# Nanobody mutations against a Paenibacillus DNA-binding protein

Target, a DNA-binding protein from Paenibacillus: MLVYGVNRIAKVLGCSPITVRRIISKHEDFPFNWLSDIGTFEFNTDACQEWWDTHRNVVMKKQIPTNALQQSKFAQKLGVSTRLIAIWRQRGLPAEKLTDGSVWINRRTAKQWFLEQKDERTKFYAEKI

Starting nanobody (both chains numbered sequentially): QVQLQESGGGLVQAGGSLRLSCAASGRTSHIIIMAWFRQTPGKEREFVAAIRLRSGRTLYADSVKGRLTISRGNAKNTVSLQMNVLKPDDTAVYYCAALDVNEYSYREYWGQGTQVTVSS

Computed backbone of the complex, before any changes:
């Protein structure tokens, strides 16, 4: 079935018109036709639904690493400043930076890193993870 | 906020070639597609070719497949239309168009057009 305009396809997919415009601007494989002579977009609802069903998790959520906390939440959980986390990262605490710039710390690899520290004060933080 | 400037039009013999170019200037950061359209007197404007600027993926009207090629230019936000084996039926004003899309809106921009005349 063909529908016309961002608002109509957004209703079909169950998302906002903003999300549809973001999809069009960022995802080269999202199916649409630009109808410049009437100033709108044409969408095949079956093709868009299929695309949406396979990509909605990527579109709607940042890909969050499993068993990990964002750096600020990790600091909060340990009762420490983010500055101390940055010092530990410089000393080898494993962390992952996502494409949006956020920094994430895996709880298992962090616990391993803390347990390997020779300083007993630093090693104690492994219990709080 | 976006201006499009076409160039490269002119008079050519049937079977000859021309290369059209279009450059976008101004606030170009959200342009996702650039395209060529053409119009002959007494007819509606027709689609010729389009290109997705980031991927280079192209789309062509059936009437021009194999003879006309759209490509990205060396300069940012520049496209060209290589026109080979030209026919009198290709005589038209050729328009460059750009599609600008952001989260809140979309907008079409159009050039003033360049004349291509193919003589027999």
């Amino acid at each position: 079935m063909l529908v016309y305009g961002v608002n109509r396809i957004a209703k079909v997919l169950g998302c906002s018109p903003i999300t549809v415009r973001r999809i069009i601007s960022k995802h080269e494989d999202f199916p649409f036709n630009w109808l410049s002579d009437i100033g709108t977009f044409e969408f095949n609802t079956d093709a868009c639904q299929e695309w949406w069903d396979t990509h909605r998790n990527v579109v709607m959520k940042k890909q969050i690493p499993t068993n990990a906390l964002q750096q600020s939440k990790f600091a909060q959980k340990l009762g420490v400043s983010t500055r101390l986390i940055a010092i530990w990262r410089q000393r080898g605490l494993p962390a992952e930076k996502l494409t949006d710039g956020s920094v994430w710390i895996n709880r298992r690899t962090a616990k391993q890193w803390f347990l390997e520290q020779k300083d007993e004060r630093t090693k104690f933080y492994a219990e709080k993870i | 906020q976006v201006q499009l400037q076409e160039s490269g039009g002119g008079l050519v013999q049937a079977g000859g070639s021309l290369r059209l170019s279009c450059a976008a200037s101004g606030r170009t950061s959200h342009i996702i597609i650039m395209a060529w359209f053409r119009q002959t007197p007494g007819k509606e404007r027709e689609f010729v070719a389009a290109i997705r600027l980031r991927s280079g993926r192209t789309l062509y009207a059936d009437s021009v497949k194999g003879r006309l090629t759209i490509s990205r230019g060396n300069a940012k936000n520049t496209v060209s239309l290589q026109m080979n084996v030209l026919k009198p039926d290709d005589t038209a004003v050729y328009y460059c168009a750009a599609l600008d899309v952001n989260e809140y809106s979309y907008r079409e921009y159009w050039g003033q057009g360049t004349q291509v005349t193919v003589s027999s």

All structures and outcomes here are computed predictions, and no binding was measured.

## Ala35→Val, Arg54→Ile, Glu103→Tyr

These mutations, applied to the starting nanobody, yield a looser predicted binder. Originally, Arg54 hydrogen-bonds to the backbone of target Lys26, which isoleucine's side chain cannot do. Glu103 lies against target Ile18, and Ala35 grazes target Trp34. The variant has no reliable pose, so its contacts are unknown.

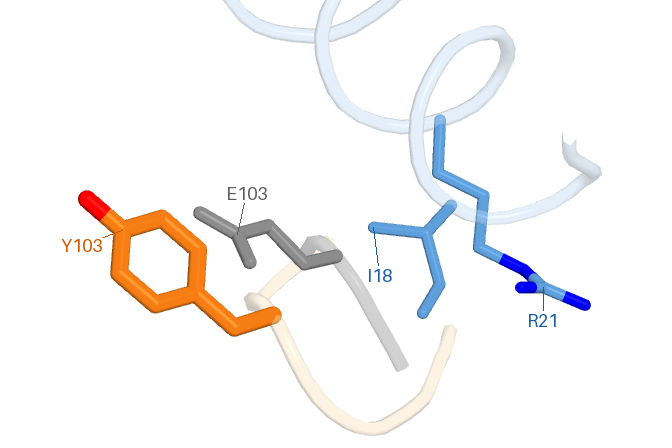
Glu103→Tyr overlaid on the earlier pose near target Ile18 and Arg21, with the old side chain gray, the new orange and target residues blue. Each close-up shows one of several predicted models, with close polar atoms joined by dashes; the text counts only contacts that most of the models share.

## Ser55→Ala, Tyr104→Leu, Tyr106→Phe

Once these mutations are made, the predicted interaction is undermined. Ser55 and Tyr106 hydrogen-bond to target Glu28 and the Gly39 backbone, respectively, while Tyr104 only brushes target Arg21. Removing hydroxyls may cost those bonds, but the variant's placement is uncertain.

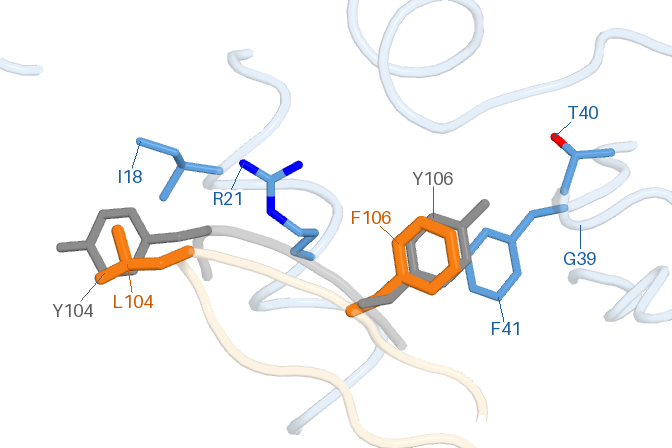
Tyr106→Phe and Tyr104→Leu near target Ile18, Arg21, Gly39 and Phe41.

## Ile32→Leu, Ser105→Arg, Tyr106→Trp

Relative to the starting design, this set weakens the predicted association. Ile32 rests on target Ile24 and Ser25, and Tyr106 on target Gly39 and Phe41. Arg105 could bring a like charge near target Arg21, though no dependable pose confirms this.

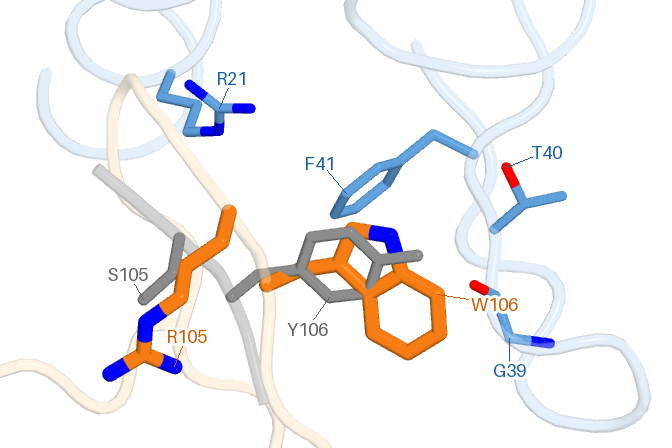
Tyr106→Trp and Ser105→Arg overlaid on the earlier pose near target Arg21, Gly39 and Phe41.

## Arg52→Lys, Leu99→Met, Asn102→Trp

Taken together, these mutations appear to disfavor binding in the model, which cannot place the variant confidently. Arg52 forms a salt bridge with target Glu28 and a hydrogen bond to the Ile24 backbone; lysine keeps the charge but offers fewer donors. Leu99 covers target Trp34 and Phe41, whereas Asn102 is peripheral.

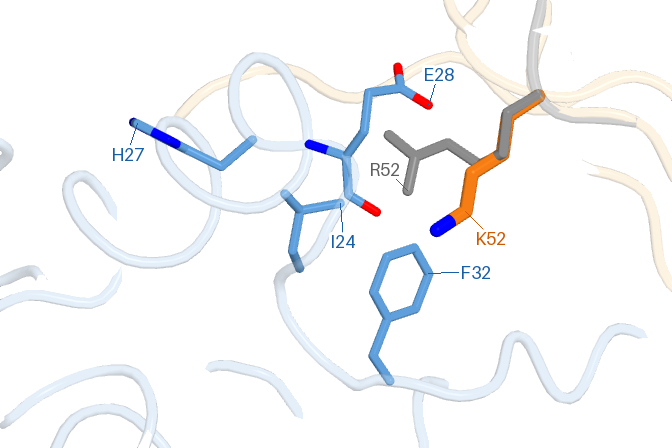
Arg52→Lys overlaid on the earlier pose near target Ile24, Glu28 and Phe32.

## Ala98→Ser, Asn102→Ser, Tyr104→Pro

This variant looks like a far worse binder than the starting design, with no trustworthy predicted pose. All three original CDR3 residues make only glancing contacts, which do not explain the loss. Proline may distort the loop.

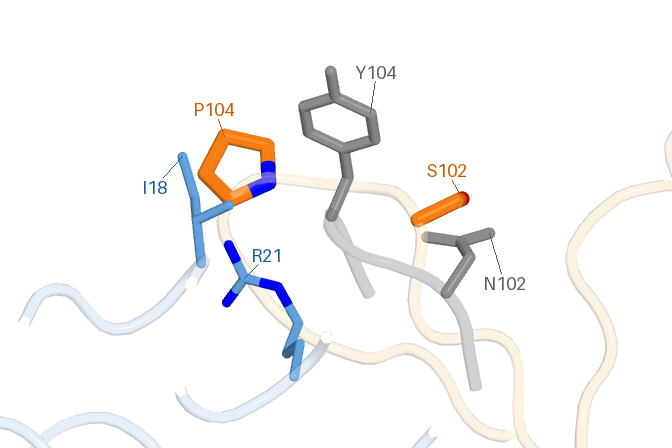
Tyr104→Pro and Asn102→Ser near target Ile18 and Arg21.

## Leu53→Val, Tyr104→Trp, Glu108→Gln

With these mutations, the nanobody ends up binding better in the prediction and becomes the current lead. Where Tyr104 only skimmed target Arg21, tryptophan packs against target Ile18, Pro65, Ala68, Glu96, Trp104, Ile105 and Asn106, and hydrogen-bonds to the Thr66 backbone. Its broad ring plausibly suits this partly hydrophobic patch.

Gln108 keeps the hydrogen bond to target Trp34 and adds one to the Ser36 backbone, which its amide can donate and glutamate cannot. Position 53 makes no lasting contact. No mutation's share is isolated.

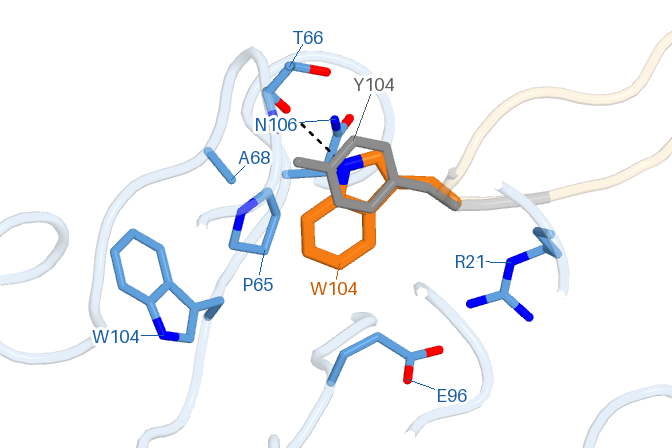
Tyr104→Trp, with the old binder overlaid on the new pose, near target Pro65, Thr66, Glu96 and Trp104.

## Ser29→Phe, His30→Asn, Arg52→Phe

Applied to the current lead, these mutations yield a looser predicted binder. Phe29 gains packing against target Arg108, Thr109 and Gln112, while Asn30 grazes target Ser25. Phe52, however, loses arginine's hydrogen bond to the target Glu28 backbone and its contact with target Phe32, which may outweigh that gain.

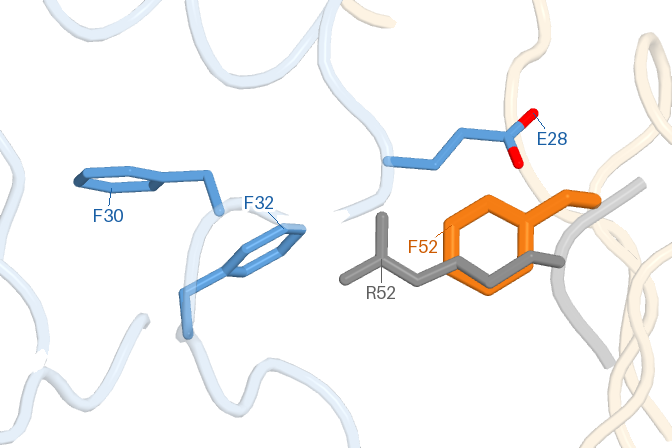
Arg52→Phe near target Glu28, Phe30 and Phe32.

## His30→Asn, Asn102→Thr, Tyr106→Ala

Once these mutations are made, the predicted interaction is strengthened, and the variant becomes the current lead. Tyr106 lay against target Val6 and Phe41; alanine contacts Trp34 and Phe41 instead. A smaller nonpolar group may let CDR3 settle better on these aromatics. Position 30 stays out of steady contact, and position 102 still just brushes target Arg21.

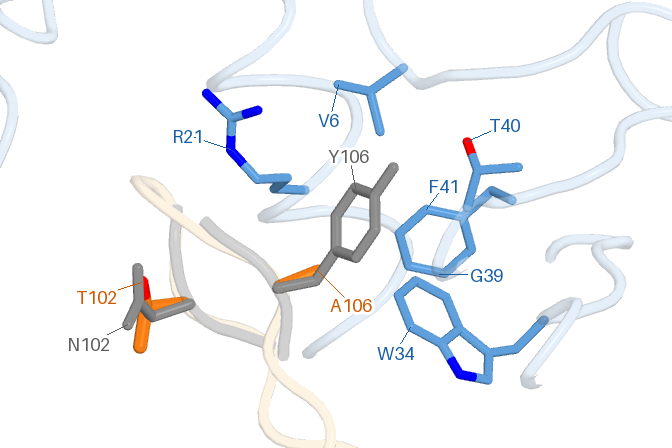
Tyr106→Ala and Asn102→Thr near target Val6, Arg21, Trp34 and Phe41.

## Arg52→Lys, Trp104→Tyr, Gln108→Phe

Relative to the current lead, this set weakens the predicted association. Tyr104 gives up tryptophan's extensive packing and only grazes target Ile18 and Arg21. Phe108 still touches target Trp34 and Ser36 but loses glutamine's hydrogen bonds to them. Lys52 bonds to the target Glu28 backbone but leaves Phe32.

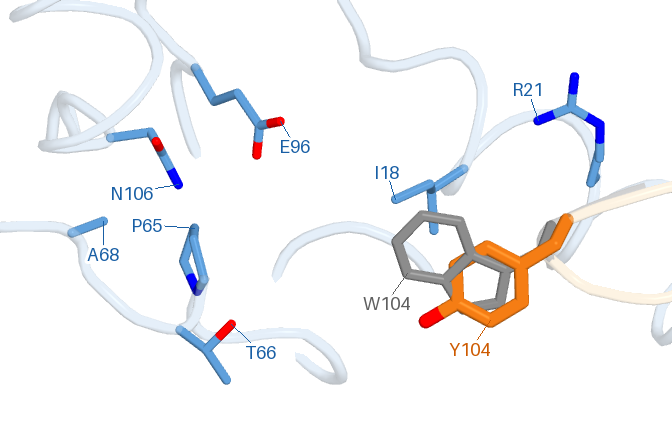
Trp104→Tyr near target Ile18, Arg21, Pro65 and Glu96.

## Trp104→Tyr, Arg107→Asn, Gln108→Glu

In combination, these mutations appear to strongly disfavor binding in the model. Tyr104 retains only target Ile18, and Glu108 keeps the hydrogen bond to target Trp34 but loses those to Ser36. Neighboring Glu103 again loses its bonds to target Thr66, suggesting that tryptophan helps position the loop. Position 107 has no steady contact.

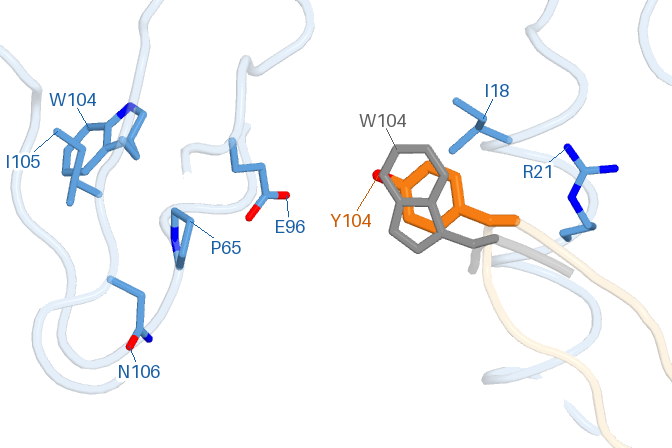
Trp104→Tyr near target Ile18, Pro65, Trp104 and Asn106.

## Leu99→Val, Val101→Thr, Ser105→Val

This variant looks like a far worse binder than the current lead, and its predicted pose is unreliable. Valine may fall short of target Trp34 and Phe41, which Leu99 reaches. Threonine adds polarity where Val101 meets target Arg21, Ile24 and Ser25. Ser105 contributes little direct contact.

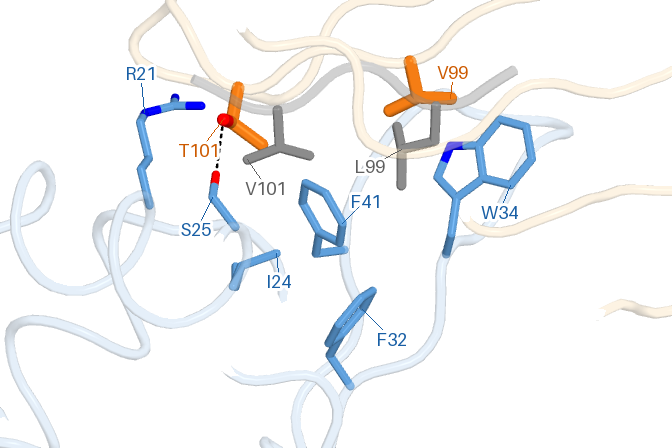
Val101→Thr and Leu99→Val near target Ile24, Ser25, Trp34 and Phe41.

## Ile32→Ala, Ile33→Phe, Ser55→Ala

With this set, the nanobody ends up binding far worse in the prediction, without a credible pose. The CDR1 mutations reshape the surface facing target Phe32, which Ile33 rests against and Ile32 grazes. Ala55 lacks the hydroxyl that bonds to target Glu28, a possible further cost.

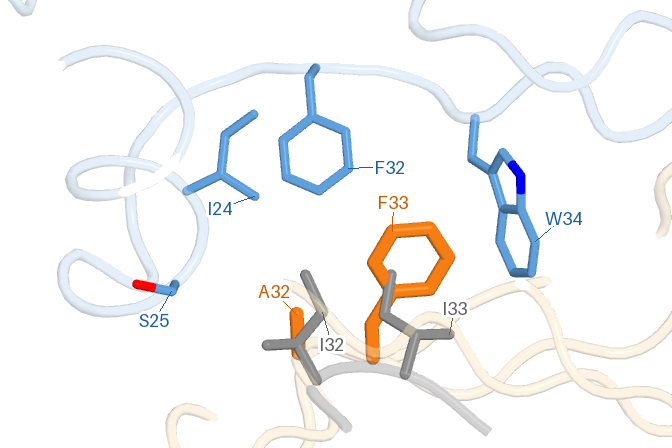
Ile33→Phe and Ile32→Ala near target Ile24, Ser25, Phe32 and Trp34.

## Ser29→Phe, Ile33→Gln, Ala106→Ile

Applied to the current lead, these mutations yield a tighter predicted binder, which is carried forward. Ile106 keeps alanine's contacts with target Trp34 and Phe41 and also reaches Arg21, so a branched aliphatic chain seems to fit here. Phe29 adds packing against target Arg108, where serine had none. Gln33 touches target Phe32 more lightly than isoleucine did, while Ile32 now packs there.

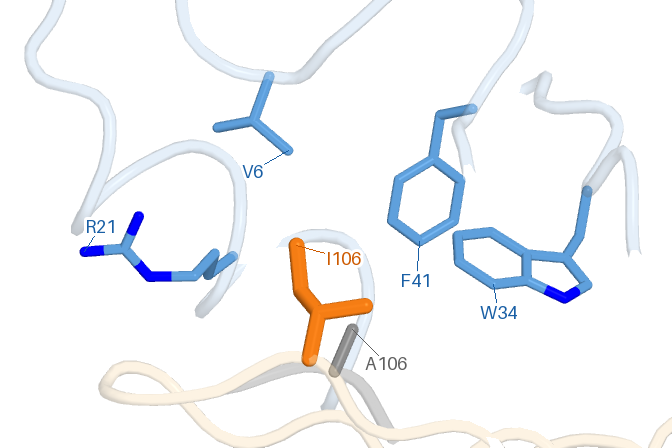
Ala106→Ile near target Val6, Arg21, Trp34 and Phe41.

## Trp104→Tyr, Arg107→Tyr, Gln108→Asp

Once these mutations are made, the predicted interaction is severely undermined, and no pose is dependable. Tyrosine again replaces the well-packed tryptophan. Aspartate is shorter than Gln108 and lacks its donor amide, probably compromising the bonds to target Trp34 and Ser36. Arg107 only skims target Gln112 beforehand.

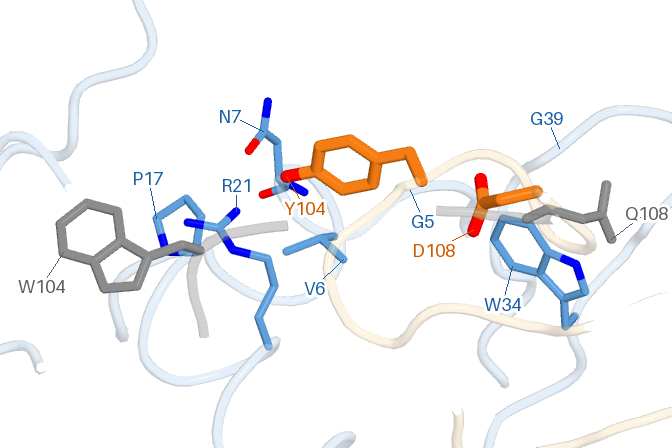
Trp104→Tyr and Gln108→Asp overlaid on the earlier pose near target Val6, Arg21, Trp34 and Gly39.

## Thr102→Tyr, Trp104→Phe, Gln108→Ile

Relative to the current lead, this set greatly weakens the predicted association. Yet Phe104 preserves tryptophan's packing partners, and Tyr102 gains a hydrogen bond to target Asn106. The clearest loss is at Ile108, which cannot hydrogen-bond to target Trp34 or Ser36, though its effect is not isolated.

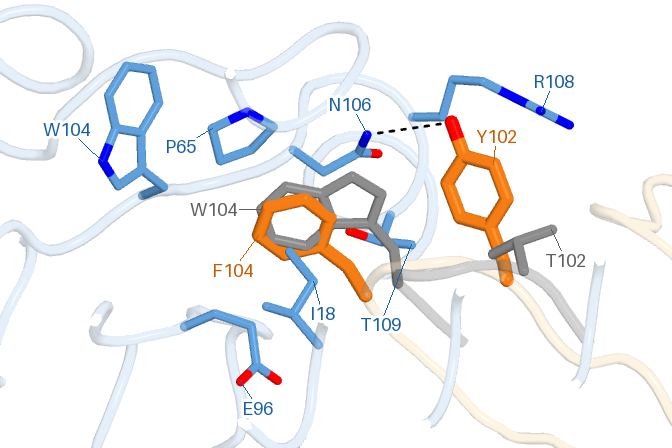
Trp104→Phe and Thr102→Tyr near target Ile18, Pro65, Trp104 and Asn106.

## Arg27→Tyr, Arg54→Pro, Leu99→Phe

Together, these mutations appear to strongly disfavor binding in the model, despite added contacts. Tyr27 hydrogen-bonds to target Arg108, and Phe99 touches target Phe32 as well as Trp34 and Phe41. However, Pro54 loses the backbone hydrogen bond to target Glu28, and Ile32 leaves target Phe32, perhaps crowded out. The contacts only partly explain the decline.

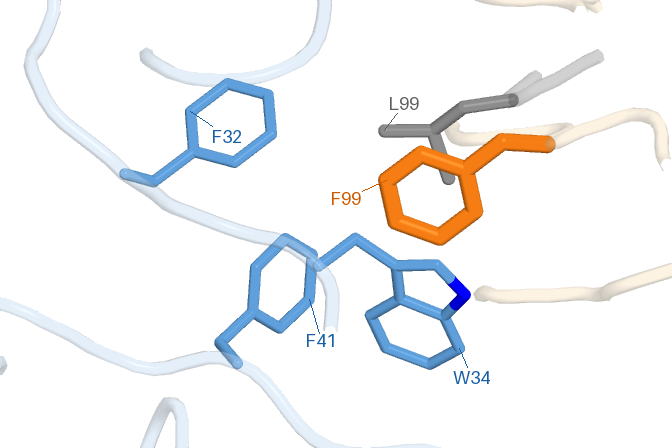
Leu99→Phe near target Phe32, Trp34 and Phe41.

## Arg57→Leu, Thr102→Arg, Trp104→Asp

This variant looks like a far worse predicted binder than the current lead. Small, charged Asp104 abandons tryptophan's patch and merely brushes target Arg21, the likeliest cause. Gln108 also loses its bond to the target Ser36 backbone. Positions 57 and 102 remain marginal.

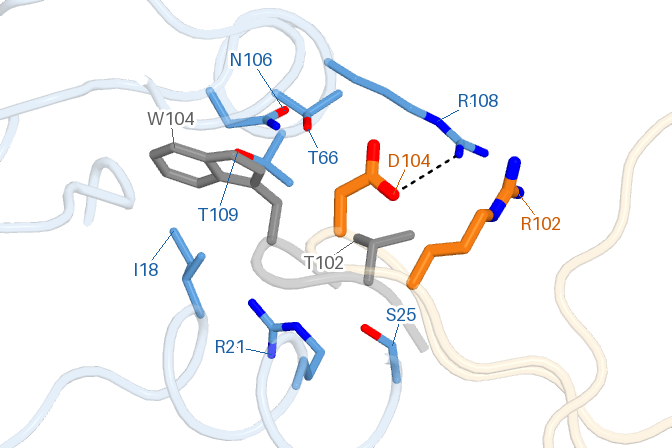
Trp104→Asp and Thr102→Arg near target Ile18, Arg21, Thr66 and Asn106.

## What the predictions favor

The best design comes from the Ser29→Phe, Ile33→Gln, Ala106→Ile trial. It is predicted to bind far better than the start, with a confidently modelled interface.

Final sequence: QVQLQESGGGLVQAGGSLRLSCAASGRTFNIIQMAWFRQTPGKEREFVAAIRVRSGRTLYADSVKGRLTISRGNAKNTVSLQMNVLKPDDTAVYYCAALDVTEWSIRQYWGQGTQVTVSS

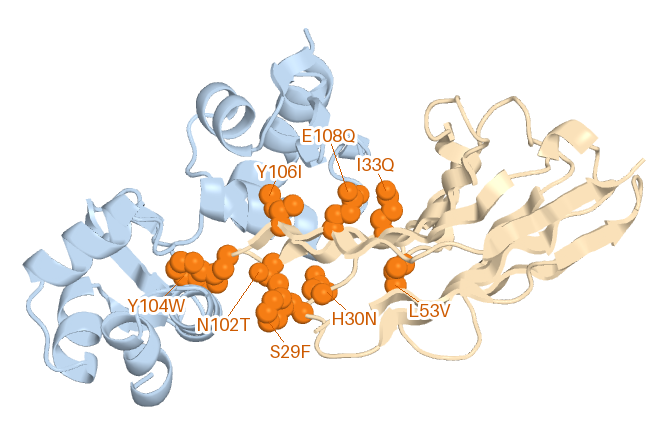
The final complex, with the target pale blue, the binder pale orange and side chains differing from the start as orange spheres.

Because mutations come in groups, individual preferences are inferences. In CDR3, the predictions favor tryptophan at 104, against the patch around target Ile18, Pro65 and Trp104, and glutamine at 108, hydrogen-bonding to target Trp34 and Ser36. Aliphatic Leu99 and Ile106 suit target Trp34 and Phe41. Val101 covers target Ile24 and Ser25, and Glu103 pairs with target Arg22 and Thr66.

In CDR2, they favor Arg52, Ser55 and a backbone able to hydrogen-bond around target Glu28. In CDR1, Phe29 and Ile32 supply packing against target Arg108 and Phe32, respectively.

The predictions argue against smaller residues at 104, acidic or hydrophobic residues at 108, aromatics at 99 or 106, proline at 54, and trading established hydrogen bonds for extra peripheral contacts.